The starting design is an 87-residue minibinder with three helices, set against a tripartite tricarboxylate transporter substrate binding protein from Acetobacteraceae.

Target sequence: MRSPLPALLPGMSALRKSQRVLRHRGEGSMTTRRILLGAAFAAPALGGAAAQGAWPERQVRFVVAFAPGGFTDVIARMLAERLGPAWGHTVVVENRGGAGGNLAARQIARVAPDGYTALVTTGAFAINLSLSRNPGYRAEEFDVAAVVAGTPNIFAVRAESPVRTLADLVELSRRRPLNYGTAGVGVAAHLSAELLFKRAGGTDVQHVPYTGAGPAMLALLAGNIDMVAASLPSAINQIRDGKARGLAVTSATRNSALPDVPTVAEAGLPPIVDVAWVAVMFPAGTPRPVLERANVDINRVMAEPAFQQRLRDGGFEPIGGSLDQATRYVAEEVANWREVVRTVNVQID

Starting binder: MAEFTEEEIYERFKKIMLAEIKQNSGLYALDDDDAGSDDSEAFAEIYRQFKEVVKDGGDEDAMRDIIDDNYDLVVKVVRENADFVDR

Co-folded model of the target and the binder:
Amino acid sequence: MRSPLPALLPGMSALRKSQRVLRHRGEGSMTTRRILLGAAFAAPALGGAAAQGAWPERQVRFVVAFAPGGFTDVIARMLAERLGPAWGHTVVVENRGGAGGNLAARQIARVAPDGYTALVTTGAFAINLSLSRNPGYRAEEFDVAAVVAGTPNIFAVRAESPVRTLADLVELSRRRPLNYGTAGVGVAAHLSAELLFKRAGGTDVQHVPYTGAGPAMLALLAGNIDMVAASLPSAINQIRDGKARGLAVTSATRNSALPDVPTVAEAGLPPIVDVAWVAVMFPAGTPRPVLERANVDINRVMAEPAFQQRLRDGGFEPIGGSLDQATRYVAEEVANWREVVRTVNVQID
Amino acid sequence: MAEFTEEEIYERFKKIMLAEIKQNSGLYALDDDDAGSDDSEAFAEIYRQFKEVVKDGGDEDAMRDIIDDNYDLVVKVVRENADFVDR
């Protein structure tokens, strides 16, 4: 028996990437009041000049918190492809997956806030602050440059199912045990499905976690589960092909890729907003002129019709907005998921 | 729980992956919402490798190497979808 399950496998790794986070740097300079006034006079001018006049002066690193080929990686590479020529310097995309994105977030939180290393991550960033026992970072350790795009989750049934609406699904769950599949315990779609059924009340549901959305979709089509809660992109082709029926999307408005699928609110149930977004963040303390330039240039790329079409073909909607809007968006997401996690009884390690 | 021989595991997983590749024609190969567990992250990497092998002509030895290197997780996925493969 070969065991090809080296450092990446969670079943083998009670100690996967559970390295002790370490801070090697002592501090320990004391300064007098006069030295502080003098240092403040000199030091900020140097940092500000380097950040304002010429950024970027060298390559910029986008550290993607997830595996190559995922939607975060693809969107990061789409941005890098356009930003490199605009900046006159390569934007290098590097993947650091692990712990639901927490590994990259921990690492980038500690990087120098000079504008040359950014974290590209998803809504998992906001969820893990409440759901993970020790995410290893705080929201305040990051400055949000842009929220690029997002895609909702979707509740879907097999096309042969007699369930036609989300309300039918909820009512069925009150009459008999209903099982539903997701990509795993604690994924956003799991939390959203639990929230749906908890708010509805009187439901008898059983969560069936799968190794990914693909296996969950295959199980749905085979008839092994009554419903799937999964990202819209994972279900979109099966719905378009008439093999599955979308009951509702978890966005505030309908998604352009499936215009006939209602929102949870339109389906007559309390709204659920669960959007898997992609954002570009820098370590906290990044000079504001750098953040503003990154925000403006990212938004310019996002305004290109070809960029928008590639997003929409994948089931994503552009988000965009000013630096202040991006900051508020992520802060509201952190607060929203904190409330959702308190409401649902989902346990992870 | 069905018990499968190693050859049955290989053939069943290949069928599952080919179905996934056929049905996933979108912008990206993986759904990062699946990255909620180490199993999900490992599966995402296996899928990415498998898709590249298929794109490059479907070298059977390369597919078998991927499966052999990740056998316990492959078995888990095969068991999750045993009924799909039996159809």

The long loop after the binder's first helix rests L27 and Y28 on a largely hydrophobic target patch around V74 and F316. The second and third helices meet target T211 and P215, while the first touches target G214 and Q238. All structures and outcomes here come from computation, and none has been confirmed by experiment. Each round mutates the incumbent, the best binder so far.

What happens when the first round combines D34G, E80A and F84L? Predicted binding is far weaker. Binder D34 touched target A183, E80 hydrogen-bonded to target T211, and F84 lay against target L218. The variant cannot be placed reliably, so losing the glutamate's hydrogen bonds is only one possible cause.

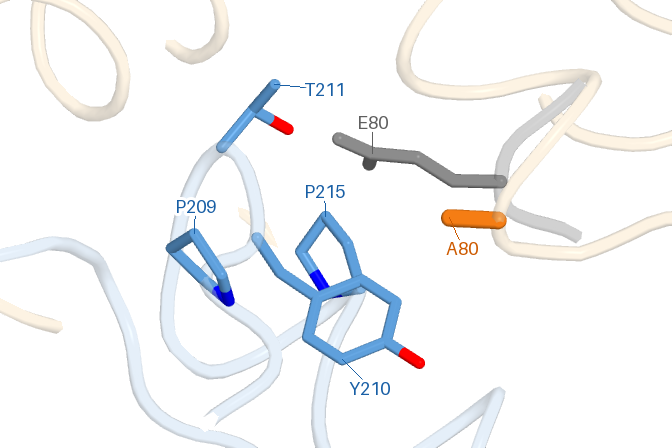
E80A beside target Y210 and T211, with the old side chain gray, the new one orange and target residues blue. Throughout, dashed lines are the polar contacts of just the one model drawn; the text follows the consensus of the predictions, so the two can differ.

How do D32W, E45M and E80Q fare together? They are predicted to be very harmful, and leave the binding geometry uncertain. Binder D32 hydrogen-bonded to target F71 and T72, a role a bulky tryptophan is unlikely to fill. Binder E45 had no steady contact, but E80 bonded to target T211, so the blame cannot be assigned.

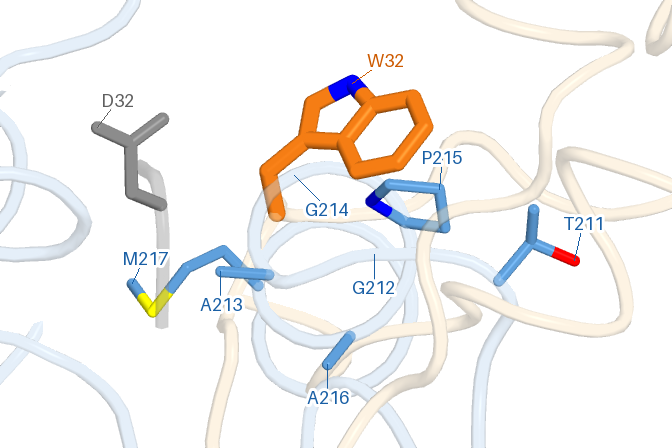
D32W laid onto the earlier pose, with target T211 through M217.

What does Y28V do alone? Computed binding is about the same. The tyrosine touched target F71, V74 and F316; in a shifted pose, valine touches F71 and P233. The aromatic ring appears dispensable, but the starting design remains the incumbent.

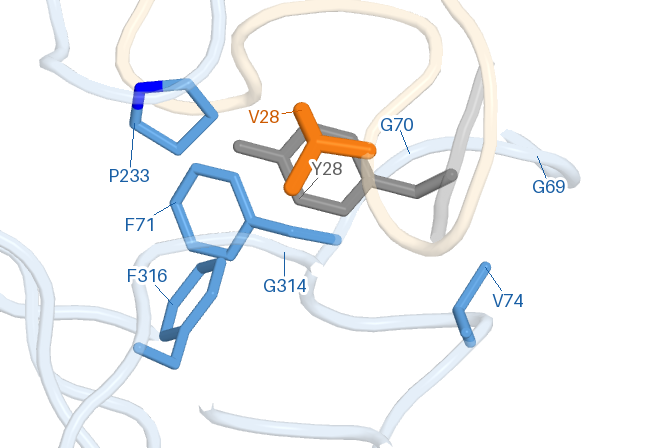
Y28V among target F71, V74, P233 and F316.

What about A44G, V77T and E80Q? This combination is expected to enhance affinity, and it becomes the incumbent. Binder V77 simply rested against target T211, whereas threonine, similar in shape but carrying a hydroxyl, hydrogen-bonds to it and touches target P215. Binder Q80 bonds to the backbone of target P209 and T211, and position 44 has no steady contact before or after. The polar pairings plausibly help, though the pose also moves and no mutation is isolated.

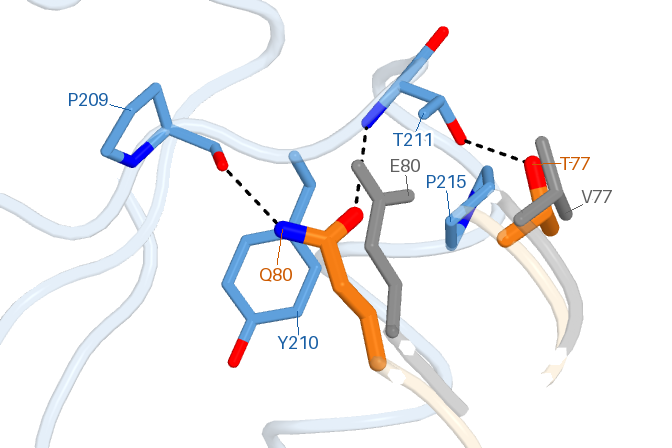
E80Q and V77T with target P209, Y210, T211 and P215.

Where do L73N and N81G take the new incumbent? Computed binding drops sharply, and no dependable pose emerges. Binder L73 lay against target T211, and N81 hydrogen-bonded to the backbone of target P215. Either loss could matter, and glycine may also loosen the third helix.

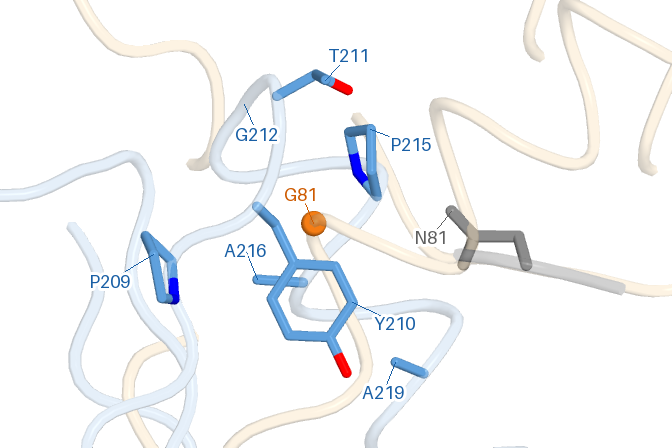
N81G laid onto the earlier pose, near target T211, P215 and A219.

How does F84L behave on its own? It is predicted to be harmful. Leucine still touches target L218, as phenylalanine did, but binder E20 loses target G214 and binder L27 loses target G314. The larger ring may seat the binder better.

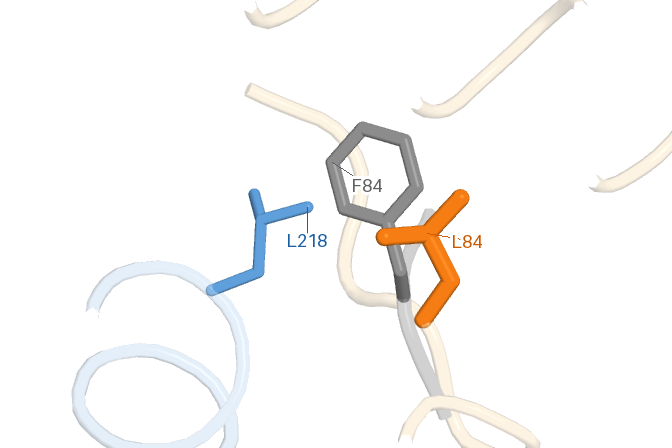
F84L next to target L218.

What follows from E20V, in the first helix? Predicted binding is stronger, and the mutation is carried forward. Glutamate touched target G214; valine keeps that contact and adds target L218, which binder A19 now reaches too. Although the binder's loop loses a backbone hydrogen bond, a small hydrophobic side chain seems to suit this nonpolar surface better than a charge.

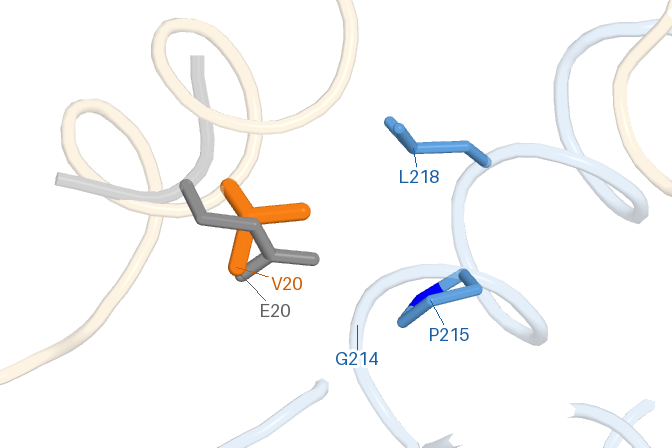
E20V with target G214, P215 and L218.

Does lengthening an acidic side chain with D39E matter? It is predicted to be harmless, with no gain, and is not kept. Aspartate rested against target T211, while glutamate only grazes it and Y210. The pose shifts, and contacts gained at target A67 may offset others that are lost.

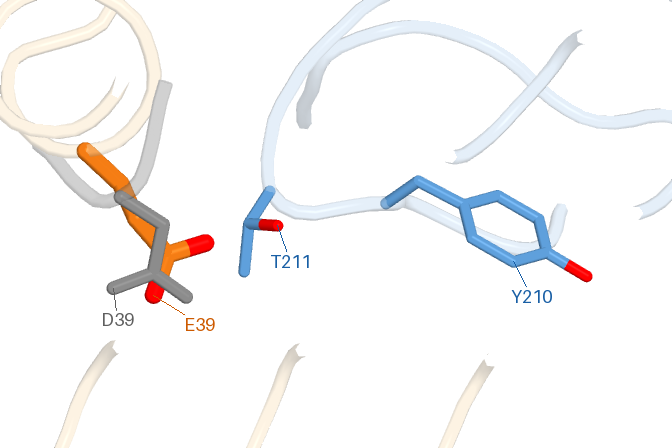
D39E beside target Y210 and T211.

How does the loop respond to L27Y? Predicted affinity hardly moves, so the incumbent stands. Leucine contacted target V74 and G314, whereas tyrosine brushes D313 and G314 in an altered pose. Those particular leucine contacts seem not to be essential.

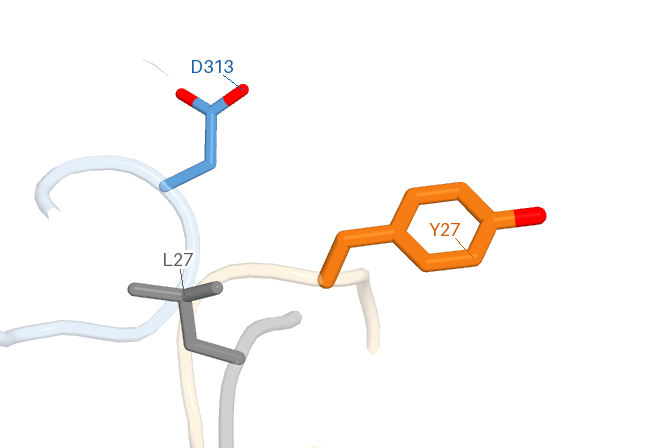
L27Y near target D313, with the old binder laid onto the new pose.

What comes of a round with L27I, Q80Y and N81V? The variant is expected to be a much weaker binder. Isoleucine scarcely reaches target V74. Binder Y80 and V81 still touch target P209 and P215, respectively, but the hydrogen bonds to those backbones are gone, and binder F84 leaves target L218 as the pose shifts. Packing may be a poor substitute for these polar contacts, though the three effects cannot be separated.

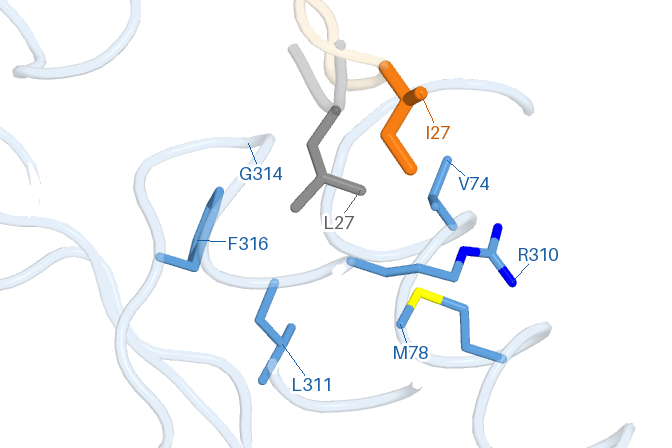
L27I with target V74, M78, R310 and G314.

And if Y28L is paired with D33G? Computed binding goes up, giving a new incumbent. Binder Y28 touched only target F71 in the previous incumbent, while leucine nestles among target V74, I75, R310 and F316. Binder position 33 gives up target A276 and just skims F66. The loop is reseated, with binder D34 holding the hydrogen bonds to target F71 and T72 that D32 originally made. Better hydrophobic fit, glycine's flexibility or both could be responsible.

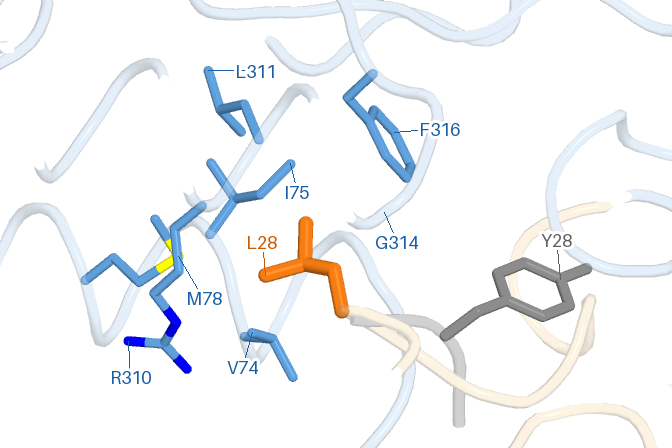
Y28L among target V74, I75, R310 and F316, with the old binder laid onto the new pose.

What is the effect of L28F with T77V? The pair is expected to reduce affinity greatly. Phenylalanine keeps leucine's partners and adds target F71, M78, L311 and G314, while valine cannot make threonine's hydrogen bond to target T211. The missing hydroxyl or a loop strained by the ring could explain the result; broader contact alone is no guarantee of improvement.

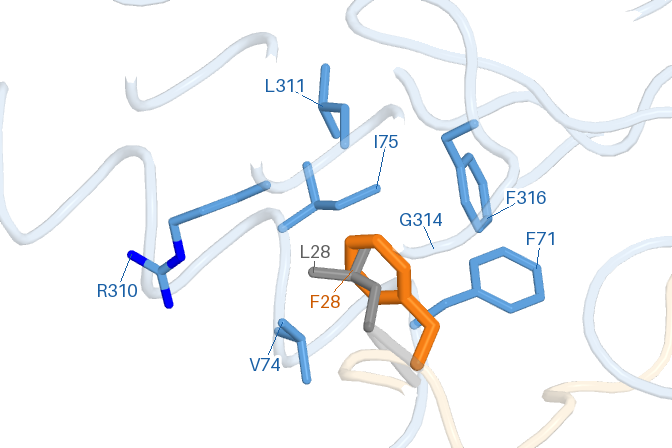
L28F surrounded by target F71, V74, I75, L311 and F316.

How does the first helix take A19I, Q23E and N24Y? Predicted binding is far weaker. Binder Y24 gains a hydrogen bond to target G214, but I19 only grazes target L218, and binder positions 20 and 23 lose it. Binder E23 also brings a negative charge near target D241. Repulsion and poorer packing are both plausible causes.

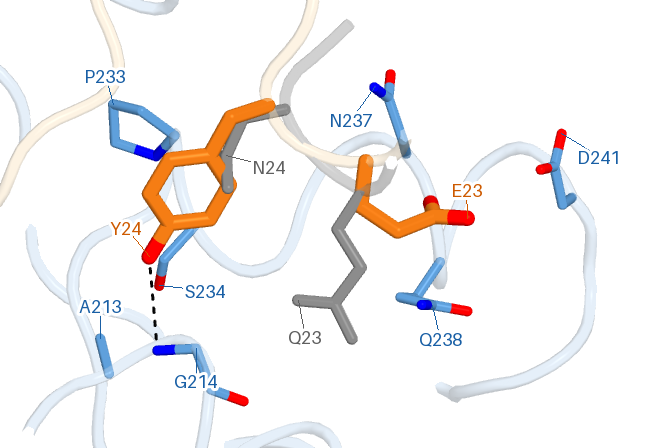
Q23E and N24Y with target G214, S234, N237, Q238 and D241.

What if the only mutation is Q23L? Computed binding is essentially unchanged, and glutamine stays. Leucine likewise touches target L218 and Q238, and the hydrogen bond to target N237 survives because it uses the binder's backbone. The side-chain amide appears optional.

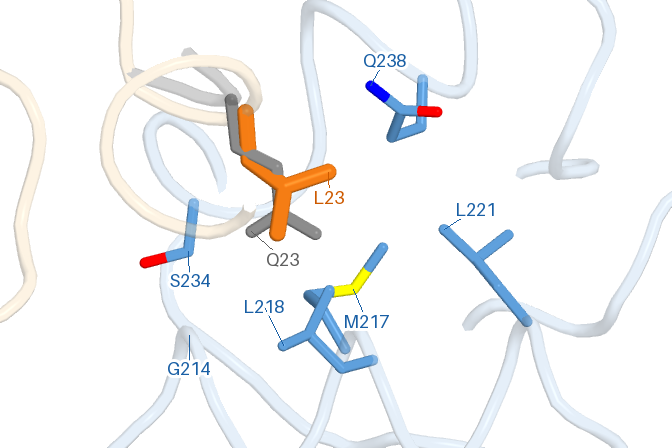
Q23L beside target L218, L221 and Q238.

Does I21S make a difference? Computed binding goes down. Neither side chain steadily touches the target, so direct contacts do not explain this. Isoleucine may support the binder's own fold, which would fit the loss of several contacts in the neighboring loop.

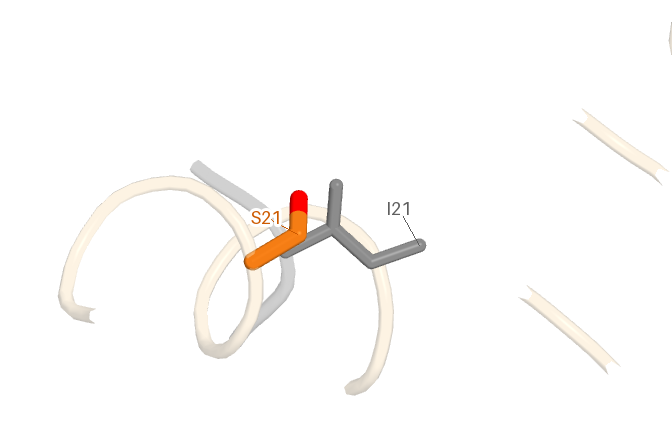
I21S, with no target residue close enough to be drawn.

What does a positive charge do in L30R? The mutation is predicted to be harmless but no help, and it is set aside. Leucine only brushed target G69, while arginine hydrogen-bonds to the backbone of target P68 and G69. Such bonds may merely repay the cost of taking a charged group out of water.

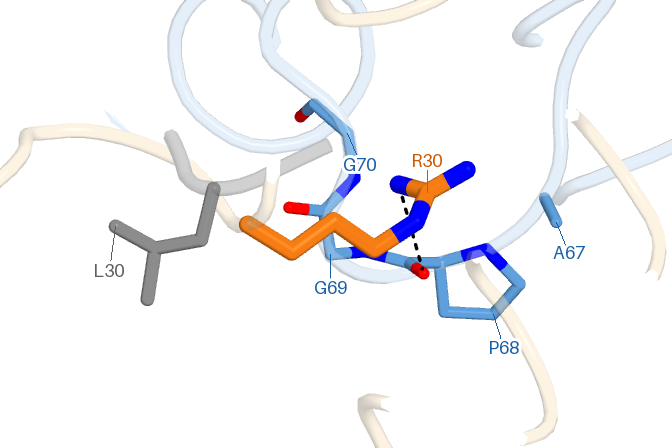
L30R alongside target A67, P68, G69 and G70.

How about R48Y, in the second helix? Predicted binding stays level, and the incumbent is retained. Arginine lightly touched target P68 and G69; tyrosine settles against G69, apparently adding little.

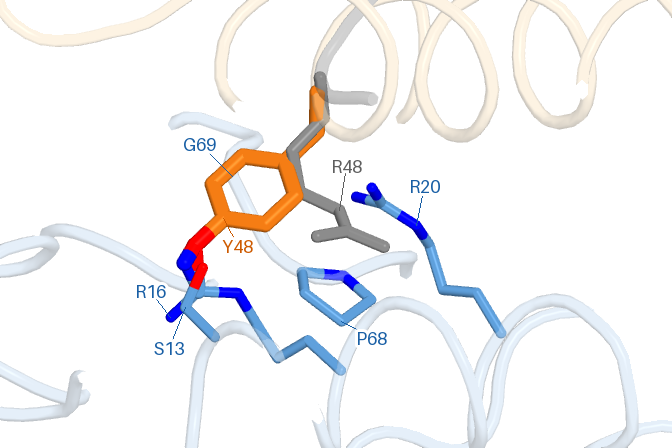
R48Y near target P68 and G69.

The best design overall carries E20V, Y28L, D33G, A44G, V77T and E80Q. It has a confidently modelled interface and is expected to be a far stronger binder than the starting design.

Final binder: MAEFTEEEIYERFKKIMLAVIKQNSGLLALDDGDAGSDDSEAFGEIYRQFKEVVKDGGDEDAMRDIIDDNYDLVVKTVRQNADFVDR

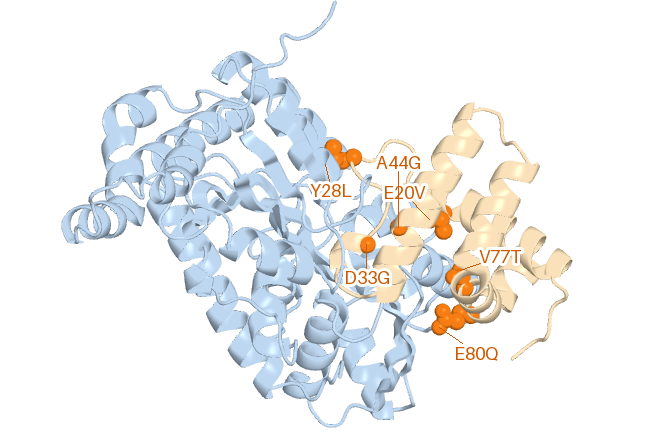
The final complex, with the target pale blue, the binder pale orange and side chains that differ from the start as orange spheres.

For this target, the predictions favor hydrophobic packing in two places. Target L218 suits a compact valine at binder position 20 and phenylalanine over leucine at 84, supported by binder I16, A19 and Q23. The patch at target V74, I75 and F316 takes leucine at binder position 28, favored in company with glycine at 33.

Elsewhere they favor polar partners: binder T77 for target T211, binder Q80 and N81 for the backbones of target P209 and P215, and a loop aspartate for target F71 and T72. The evidence for these comes from combined mutations, so their individual worth is uncertain. Binder positions 30, 39 and 48 tolerate the substitutions tried. The predictions argue against stripping hydrogen-bonding groups from the third helix, replacing binder I21 with serine and, more tentatively, placing an acid near target D241.